# Side-chain swaps in an antibody Fv against a Sphingobacterium Hpt domain-containing protein

Target, the Hpt domain-containing protein from Sphingobacterium: MKPYQIIDVDALEESMMNNKEIIKQMIPMYLGQGVQDFNDLENAVQAQNHAEIKAKAHHIKPTMQYLGATELRLKFQELEDAGANQEPFNAIKDLFVNIKKDFELAMAELKTYQESL

Starting Fv, numbered sequentially along each chain: VH: DVQLQESGPSLVKPSQTLSLTCSVTGDSVTRDLWSWIRKFPGNRLEYMGYVIFDGDTYYNPSLKSRISITRDTSKNQYYLDLNSVTTEDTATYYCANLTGSYWGQGTLVTVSA VL: DIVLTQSPATLSVTPGNSVSLSCRASQSIEKYLHWYQQKSHESPRLLIKFASELESGIPSRFSGSGSGTDFTLSINSVETEDFGMYFCQQFGTLPLTFGGGTKLEIK

The two are predicted to dock like this:
């Protein structure tokens, strides 16, 4: 069983040149940024604002890439596209609920990884 | 030992672009994350942004689209461009690595007509 | 943005005495706080990492403590070279922010 289902710790470490001091400093920054960005996206979905959904989903993708969360990044891309294409809010909400589950697991995994440092 | 040195103009006119260079010696610019930080009159420090290993950047939202941080690995340098400056951008500008263990000496930039 | 409130703004001390400087965060930042010293006409100098880890080359009279929202920098037996500004800086969330500083001056 993999200890991490959403994030890819090997990819994360390689992207930071396996530099332990940089990794230790960046992890809190990714956790804080990720939570803030996700809250902003959730507010945009609740406000039923297509343009904001597009913008906020776009904004969170780089953090997912740095965590090696490839599948989750693709789901944020789908949500961004849904905002851009002005898809029905019921469809956006269904996609968002699925993303929220994976995002919360990713943050929990990142916290577990941080504690192992 | 790693050393950082800021260079650029000390006087910039309002509405112009402030451009600074940080020269890195003693290590490769590709082996760390590199920041710009400024200190306003009155001792307020602001973290402006940083560039990471692949050249991607983080910018403080307070600077919005005015800021650009770039690097040139062949010259072992990284750069700050701050567009559309006003007198409120008068500050001492520092280059530093992200973890804060290395700092340049700082360069005062005055924005004045 | 996380606001870091440093107190006191100025602290006057006789060399040889010990002092404590406070940094308070507007919300929990766990232990994700650095302390810097900046003397006149010099760059900031990293003193303490992760609230309590002494940076290499920093004298052991400096120490840091705290977590969550309340942090303290302690200087045991202040030396004349210690006078200057002290800043806390958080990295628990973006944007990275600094405290307003405490000036340590000779009494």
């Amino acid at each position: 069983m993999k200890p991490y289902q959403i994030i890819d710790v090997d990819a994360l470490e390689e992207s930071m040149m396996n530099n332990k001091e940089i990794i230790k400093q960046m992890i809190p920054m990714y956790l804080g940024q990720g939570v803030q960005d996700f809250n902003d996206l959730e507010n945009a979905v609740q406000a039923q604002n297509h343009a904001e959904i597009k913008a906020k989903a776009h904004h969170i993708k780089p953090t997912m890439q740095y965590l090696g969360a490839t599948e989750l990044r693709l789901k944020f891309q789908e949500l961004e596209d849904a905002g851009a294409n002005q898809e029905p809010f019921n469809a956006i909400k269904d996609l968002f609920v699925n993303i929220k589950k994976d995002f919360e697991l990713a943050m929990a995994e990142l916290k577990t990884y941080q504690e192992s440092l | 030992d790693v050393q950082l040195q800021e260079s650029g103009p000390s006087l910039v006119k309002p509405s112009q672009t402030l451009s600074l260079t940080c020269s890195v010696t003693g290590d490769s610019v590709t082996r760390d994350l590199w920041s710009w930080i400024r200190k306003f009159p009155g001792n307020r420090l602001e973290y402006m942004g940083y560039v990471i290993f692949d050249g991607d950047t983080y910018y403080n939202p307070s600077l919005k689209s005015r800021i650009s941080i770039t690097r040139d690995t062949s010259k072992n340098q990284y750069y700050l461009d701050l567009n559309s400056v006003t007198t409120e951008d008068t500050a001492t500008y520092y280059c530093a690595n992200l973890t804060g263990s290395y700092w340049g000496q700082g360069t005062l930039v005055t924005v004045s007509a | 943005d996380i606001v870091l409130t440093q107190s006191p703004a100025t602290l006057s001390v006789t060399p040889g005495n010990s002092v404590s400087l406070s940094c308070r965060a507007s919300q929990s930042i766990e232990k994700y706080l650095h302390w810097y010293q900046q003397k006149s006409h010099e760059s900031p100098r990293l003193l303490i990492k992760f609230a309590s880890e002494l940076e290499s080359g920093i004298p052991s009279r400096f120490s840091g403590s705290g977590s969550g929202t309340d942090f303290t920098l302690s200087i045991n037996s202040v030396e004349t070279e210690d006078f200057g500004m002290y800043f806390c800086q958080q990295f628990g969330t973006l944007p990275l922010t600094f405290g307003g500083g405490t000036k340590l001056e000779i009494k």

Every effect reported here is computed from a predicted structure of the complex, and nothing is measured.

1. Swapping heavy-chain Ile52 to Ala and Phe53 to Val is computed to be about neutral, so the starting Fv remains the current lead. Ala52 loses the contact with target Tyr66. Phe53 lies against target Met16, Met17 and Ile22, whereas Val53 keeps only Met17, and heavy-chain Tyr50 also leaves target Met29. This packing appears dispensable.

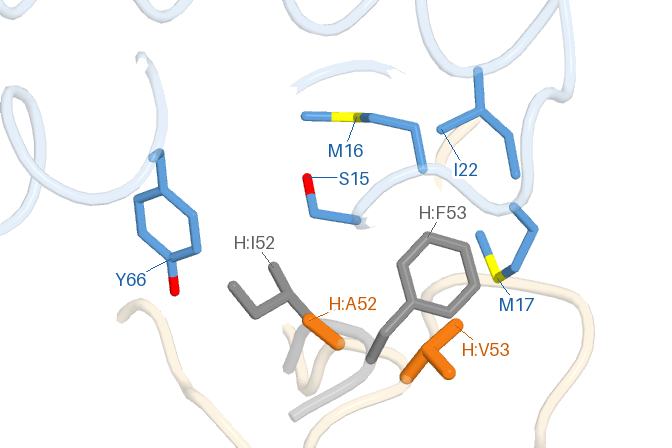
Heavy-chain Ile52 to Ala and Phe53 to Val, with old side chains gray, new ones orange, and target Met16, Met17, Ile22 and Tyr66 blue. Throughout, dashed lines are the polar contacts of just the one model drawn; a bond that most other predictions lack is treated as absent in the text.

2. Light-chain Phe50 to Thr with Phe91 to Ser is computed to be strongly unfavorable. In the current lead, Phe50 rests on target Lys24, and Phe91 covers target Gln25, Pro28 and Met29. The variant has no reliable predicted placement. Small polar side chains probably cannot replace the broad surface of one or both rings.

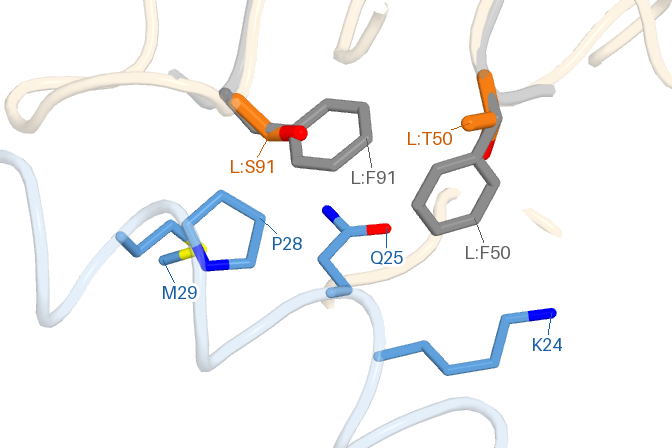
Light-chain Phe50 to Thr and Phe91 to Ser, overlaid on the earlier pose beside target Lys24, Gln25, Pro28 and Met29.

3. Heavy-chain Phe53 to Ile and light-chain Gly92 to Leu leave the prediction essentially unchanged. Ile53 trades the ring's contacts for target Ser15, while heavy-chain Leu33 picks up target Met17. Leu92 presses against target Pro28 and Gly32, which glycine only grazes. Gains and losses may simply balance.

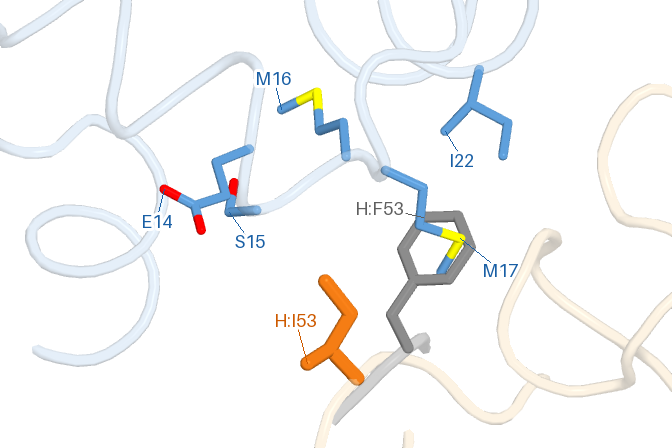
Heavy-chain Phe53 to Ile near target Ser15, Met16, Met17 and Ile22.

4. For heavy-chain Phe53 to Leu and Asp56 to Glu, the computed effect is again roughly neutral. Leu53 meets target Ser15 and Met17, and heavy-chain Leu33 also reaches that methionine. The longer Glu56 leans on target Tyr66 where Asp56 forms a hydrogen bond, suggesting that the bond is replaceable.

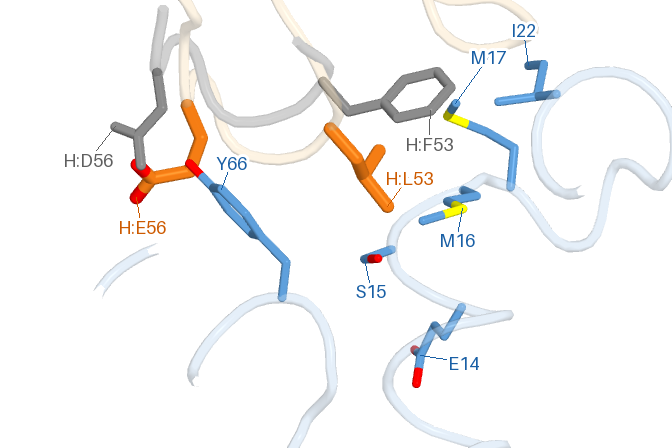
Heavy-chain Phe53 to Leu and Asp56 to Glu with target Ser15, Met17 and Tyr66.

5. A design with heavy-chain Phe53 to Val and light-chain Tyr32 to Pro is computed to be highly unfavorable. Tyr32 stacks on target Pro28 and hydrogen-bonds to target Gln114, but the variant cannot be placed with confidence. Since Val53 is tolerated in design 1, proline is the likelier cause: it lacks the aromatic ring and hydroxyl and may distort the loop.

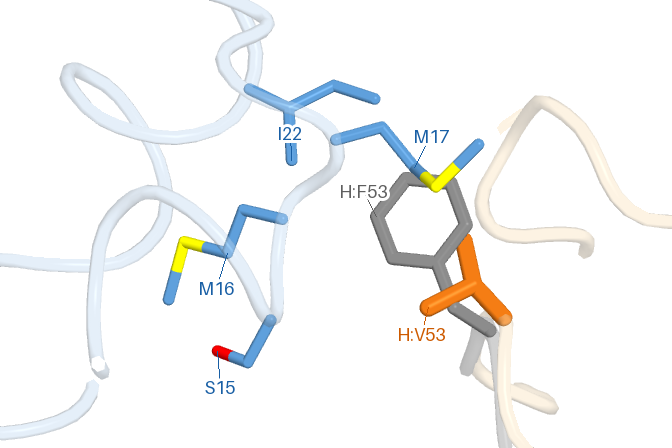
Heavy-chain Phe53 to Val, overlaid on the earlier pose near target Met16, Met17 and Ile22.

6. Together, heavy-chain Asp32 to Thr and light-chain Glu53 to Asp are computed to be unfavorable. Position 32 brushes target Ile22 before and after, and the shorter Asp53 loses a marginal contact with target Lys24. Heavy-chain Thr99 also leaves target Gln25. The effect may be indirect, as the swapped residues' own contacts explain little.

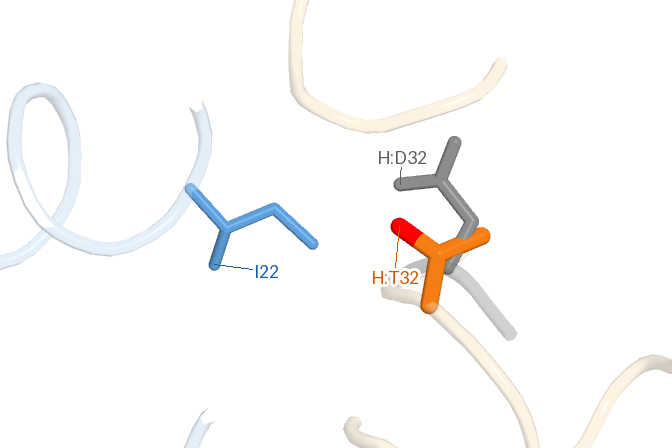
Heavy-chain Asp32 to Thr beside target Ile22.

7. Heavy-chain Thr99 to Ile plus light-chain Leu96 to Phe gives a sharply unfavorable prediction. Thr99 fits against target Ile22 and Gln25, and Leu96 against target Met29. Both replacements are larger and could crowd this helical surface, although the variant's modelled position is too uncertain to confirm it.

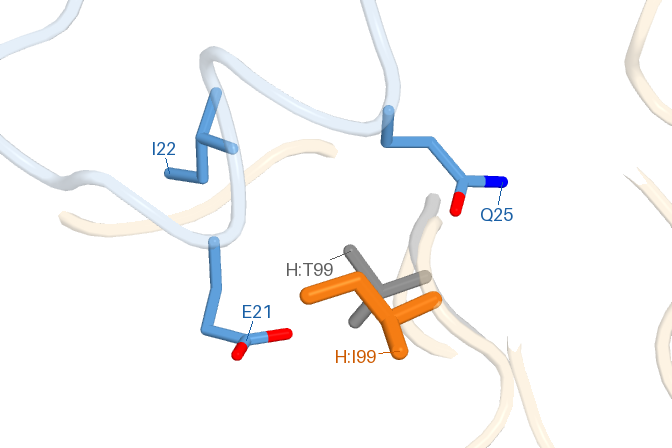
Heavy-chain Thr99 to Ile with target Glu21, Ile22 and Gln25.

8. Pairing heavy-chain Ile52 to Val with light-chain Leu96 to Arg is computed to be strongly unfavorable. No dependable complex emerges. Ile52's contact with target Tyr66 seems expendable in design 1, so suspicion falls on arginine, which brings a charge to where leucine meets the nonpolar target Met29.

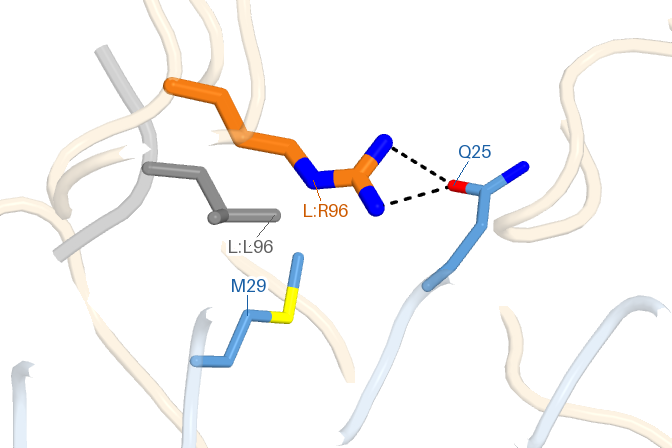
Light-chain Leu96 to Arg near target Gln25 and Met29.

9. With light-chain Glu30 to Leu and Leu94 to Asp, the computed result is very unfavorable. Leu30 cannot keep the salt bridge to target Lys111, and Asp94 puts a carboxylate, costly to bury, where leucine lies against target Gln33. Either could contribute, and the variant has no trustworthy pose to distinguish them.

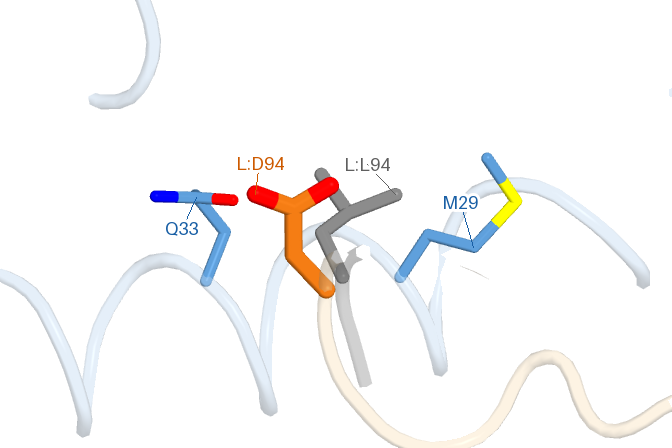
Light-chain Leu94 to Asp, overlaid on the earlier pose beside target Met29 and Gln33.

10. Heavy-chain Tyr50 to Trp and Ile52 to Val are computed to be unfavorable. Trp50 retains the contact with target Met29, but Val52 loses target Tyr66, and heavy-chain Phe53 leaves target Met16 and Ile22. Similar losses are tolerated in design 1, so the bulky indole may be the problem, though the contacts do not establish this.

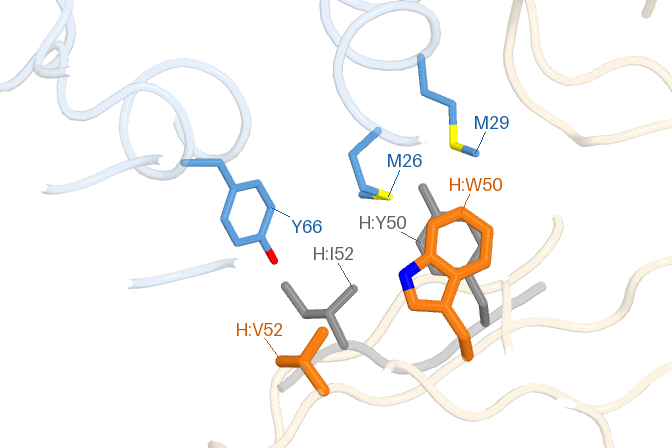
Heavy-chain Tyr50 to Trp and Ile52 to Val with target Met26, Met29 and Tyr66.

11. Light-chain Glu30 to Gln with Glu53 to Asp makes little computed difference, and the starting Fv is still the current lead. The salt bridge to target Lys111 disappears, as does the faint contact with target Lys24. That tolerance points tentatively to light-chain Asp94 as the liability in design 9, and to heavy-chain Thr32 in design 6.

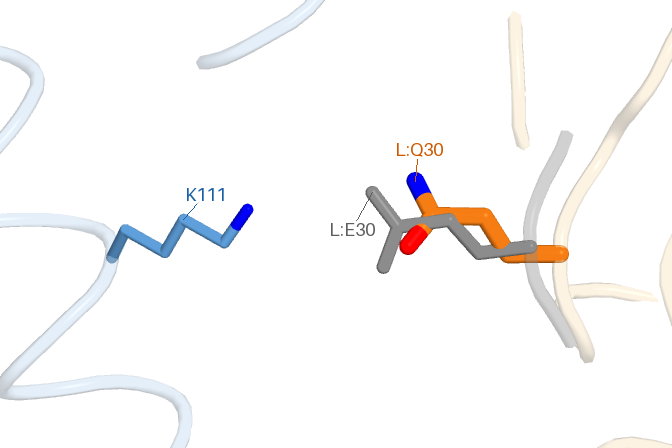
Light-chain Glu30 to Gln beside target Lys111.

12. Light-chain Thr93 to Asn and Leu94 to Met are computed to be favorable, and this design becomes the current lead. Met94 keeps leucine's contact with target Gln33 and adds target Met29, perhaps because its flexible, unbranched chain fits the helix better. Asn93 skims target Gln36 as well as Gly32. Heavy-chain Leu98 exchanges its backbone hydrogen bond to target Gln25 for packing. Neither swap can be credited alone.

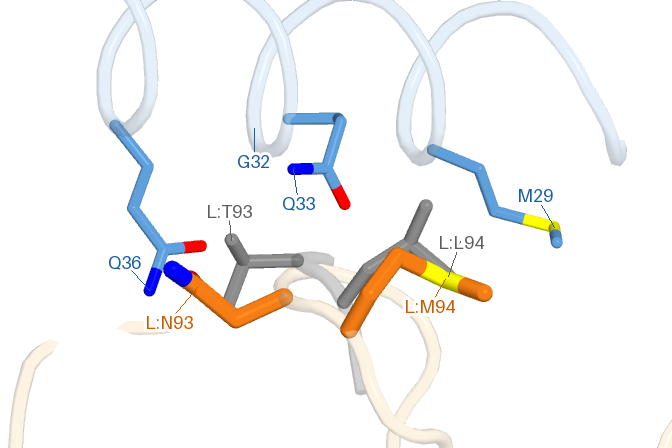
Light-chain Thr93 to Asn and Leu94 to Met with target Met29, Gly32, Gln33 and Gln36.

13. Adding heavy-chain Asp32 to Asn and light-chain Pro95 to Tyr is computed to be strongly favorable, and both swaps join the current lead. Asn32 only grazes target Met17 and Ile22. Tyr95 settles against target Gln33, whereas proline has no steady contact, and light-chain Asn93 now meets that glutamine and hydrogen-bonds to target Gln36. Heavy-chain Phe53 trades target Met17 and Ile22 for Tyr66, and heavy-chain Leu98 leaves target Met29. Replacing proline may let the light-chain loop fit more closely, though removing the heavy-chain charge could also matter.

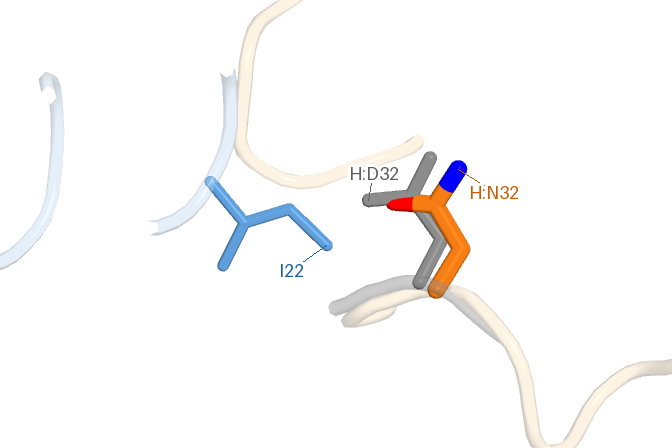
Heavy-chain Asp32 to Asn beside target Ile22.

14. Against this new lead, light-chain Glu30 to Ala with Asn93 to His is computed to be highly unfavorable. Ala30 loses the salt bridge to target Lys111, and His93 keeps target Gln33 but loses the hydrogen bond to target Gln36. The Fv shifts, taking light-chain Tyr95 off target Gln33 and heavy-chain Phe53 off target Tyr66. Design 11 tolerates losing the salt bridge, so histidine is the more plausible cause.

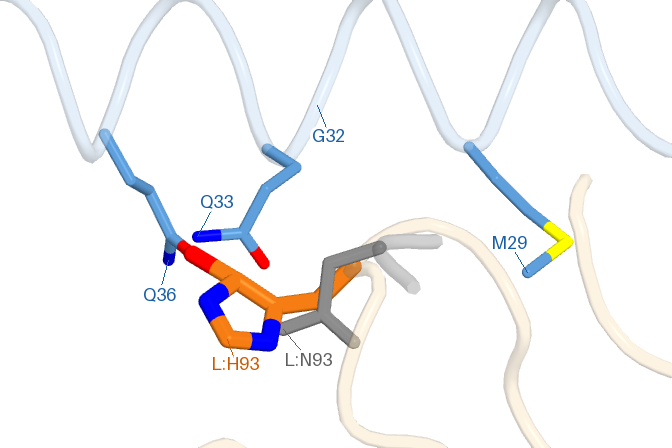
Light-chain Asn93 to His near target Met29, Gly32, Gln33 and Gln36.

15. For light-chain Phe91 to Gln and Tyr95 to Phe, the prediction is strongly unfavorable. The Fv moves: position 91 meets target Met26 instead of Gln25, Pro28 and Met29, and position 95 meets target His59 instead of Gln33. Heavy-chain contacts with target Ile22, Met29 and Tyr66 are lost too. Together with design 2, this suggests that Phe91 is an anchor, without excluding a role for the Tyr95 hydroxyl.

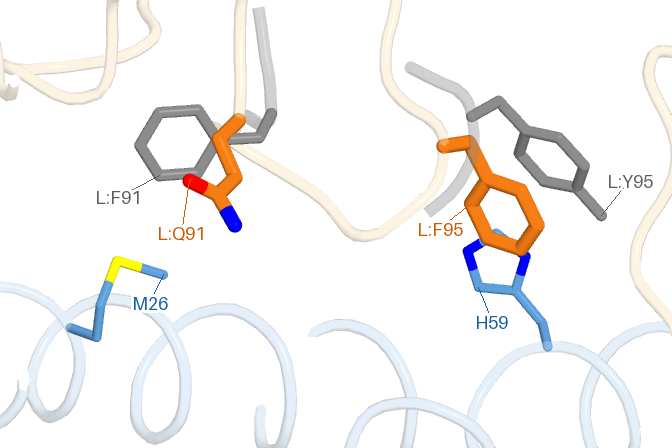
Light-chain Phe91 to Gln and Tyr95 to Phe near target Met26 and His59, with the old binder overlaid on the new pose.

16. Heavy-chain Phe53 to Tyr and light-chain Leu96 to Tyr are computed to be very unfavorable. Tyr53 contacts target Ser15, Met16 and Ile22 and hydrogen-bonds to the Met16 backbone, while heavy-chain Asp54 and Tyr58 gain target Tyr66 and Met29, respectively. However, Tyr96 leaves target Met29 and merely brushes Gln25. Light-chain Phe91 also loses that methionine, and light-chain Asn93 loses target Gln33 and Gln36. The heavy-chain gains apparently cannot offset a disrupted light-chain loop.

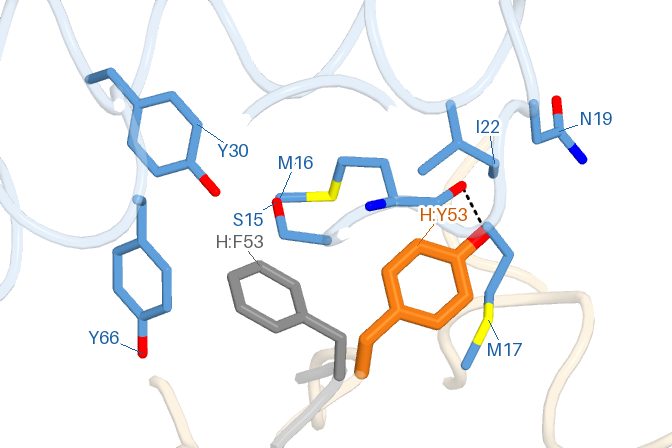
Heavy-chain Phe53 to Tyr with target Ser15, Met16, Ile22 and Tyr66.

The best design overall is design 13, computed to be far more favorable than the start. It carries heavy-chain Asp32 to Asn and light-chain Thr93 to Asn, Leu94 to Met and Pro95 to Tyr.

Final sequence: VH: DVQLQESGPSLVKPSQTLSLTCSVTGDSVTRNLWSWIRKFPGNRLEYMGYVIFDGDTYYNPSLKSRISITRDTSKNQYYLDLNSVTTEDTATYYCANLTGSYWGQGTLVTVSA VL: DIVLTQSPATLSVTPGNSVSLSCRASQSIEKYLHWYQQKSHESPRLLIKFASELESGIPSRFSGSGSGTDFTLSINSVETEDFGMYFCQQFGNMYLTFGGGTKLEIK

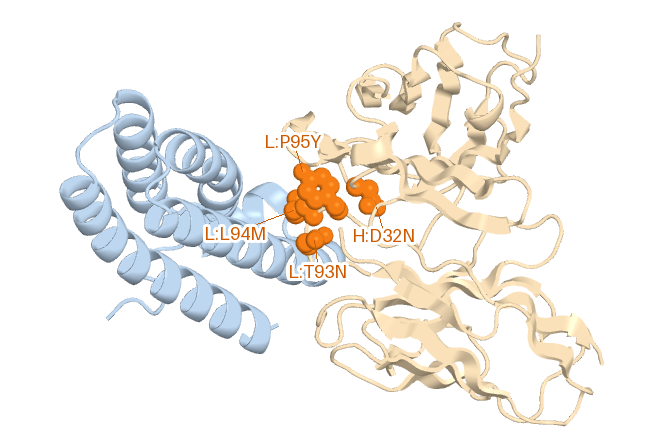
The final complex, with the target pale blue, the binder pale orange and side chains that differ from the start as orange spheres.

The predictions favor a binder whose third light-chain loop fits closely along the target helix from Gln25 to Gln36. In the light chain, that means aromatic Phe91 over target Pro28 and Met29, flexible nonpolar Met94 and compact Leu96 at that methionine, Asn93 hydrogen-bonding to target Gln36, and Tyr95 against target Gln33. The rings of light-chain Tyr32 and Phe50 also appear worth keeping. Heavy-chain position 53 accepts several aliphatic side chains, and the salt bridge to target Lys111 seems optional in the starting Fv.

Because the swaps come in pairs, individual cautions remain inferences. The predictions argue against polar replacements for light-chain Phe91, proline at light-chain 32, histidine at light-chain 93, an acid at light-chain 94, bulky or charged residues at light-chain 96, and extra bulk at heavy-chain 50 or 99.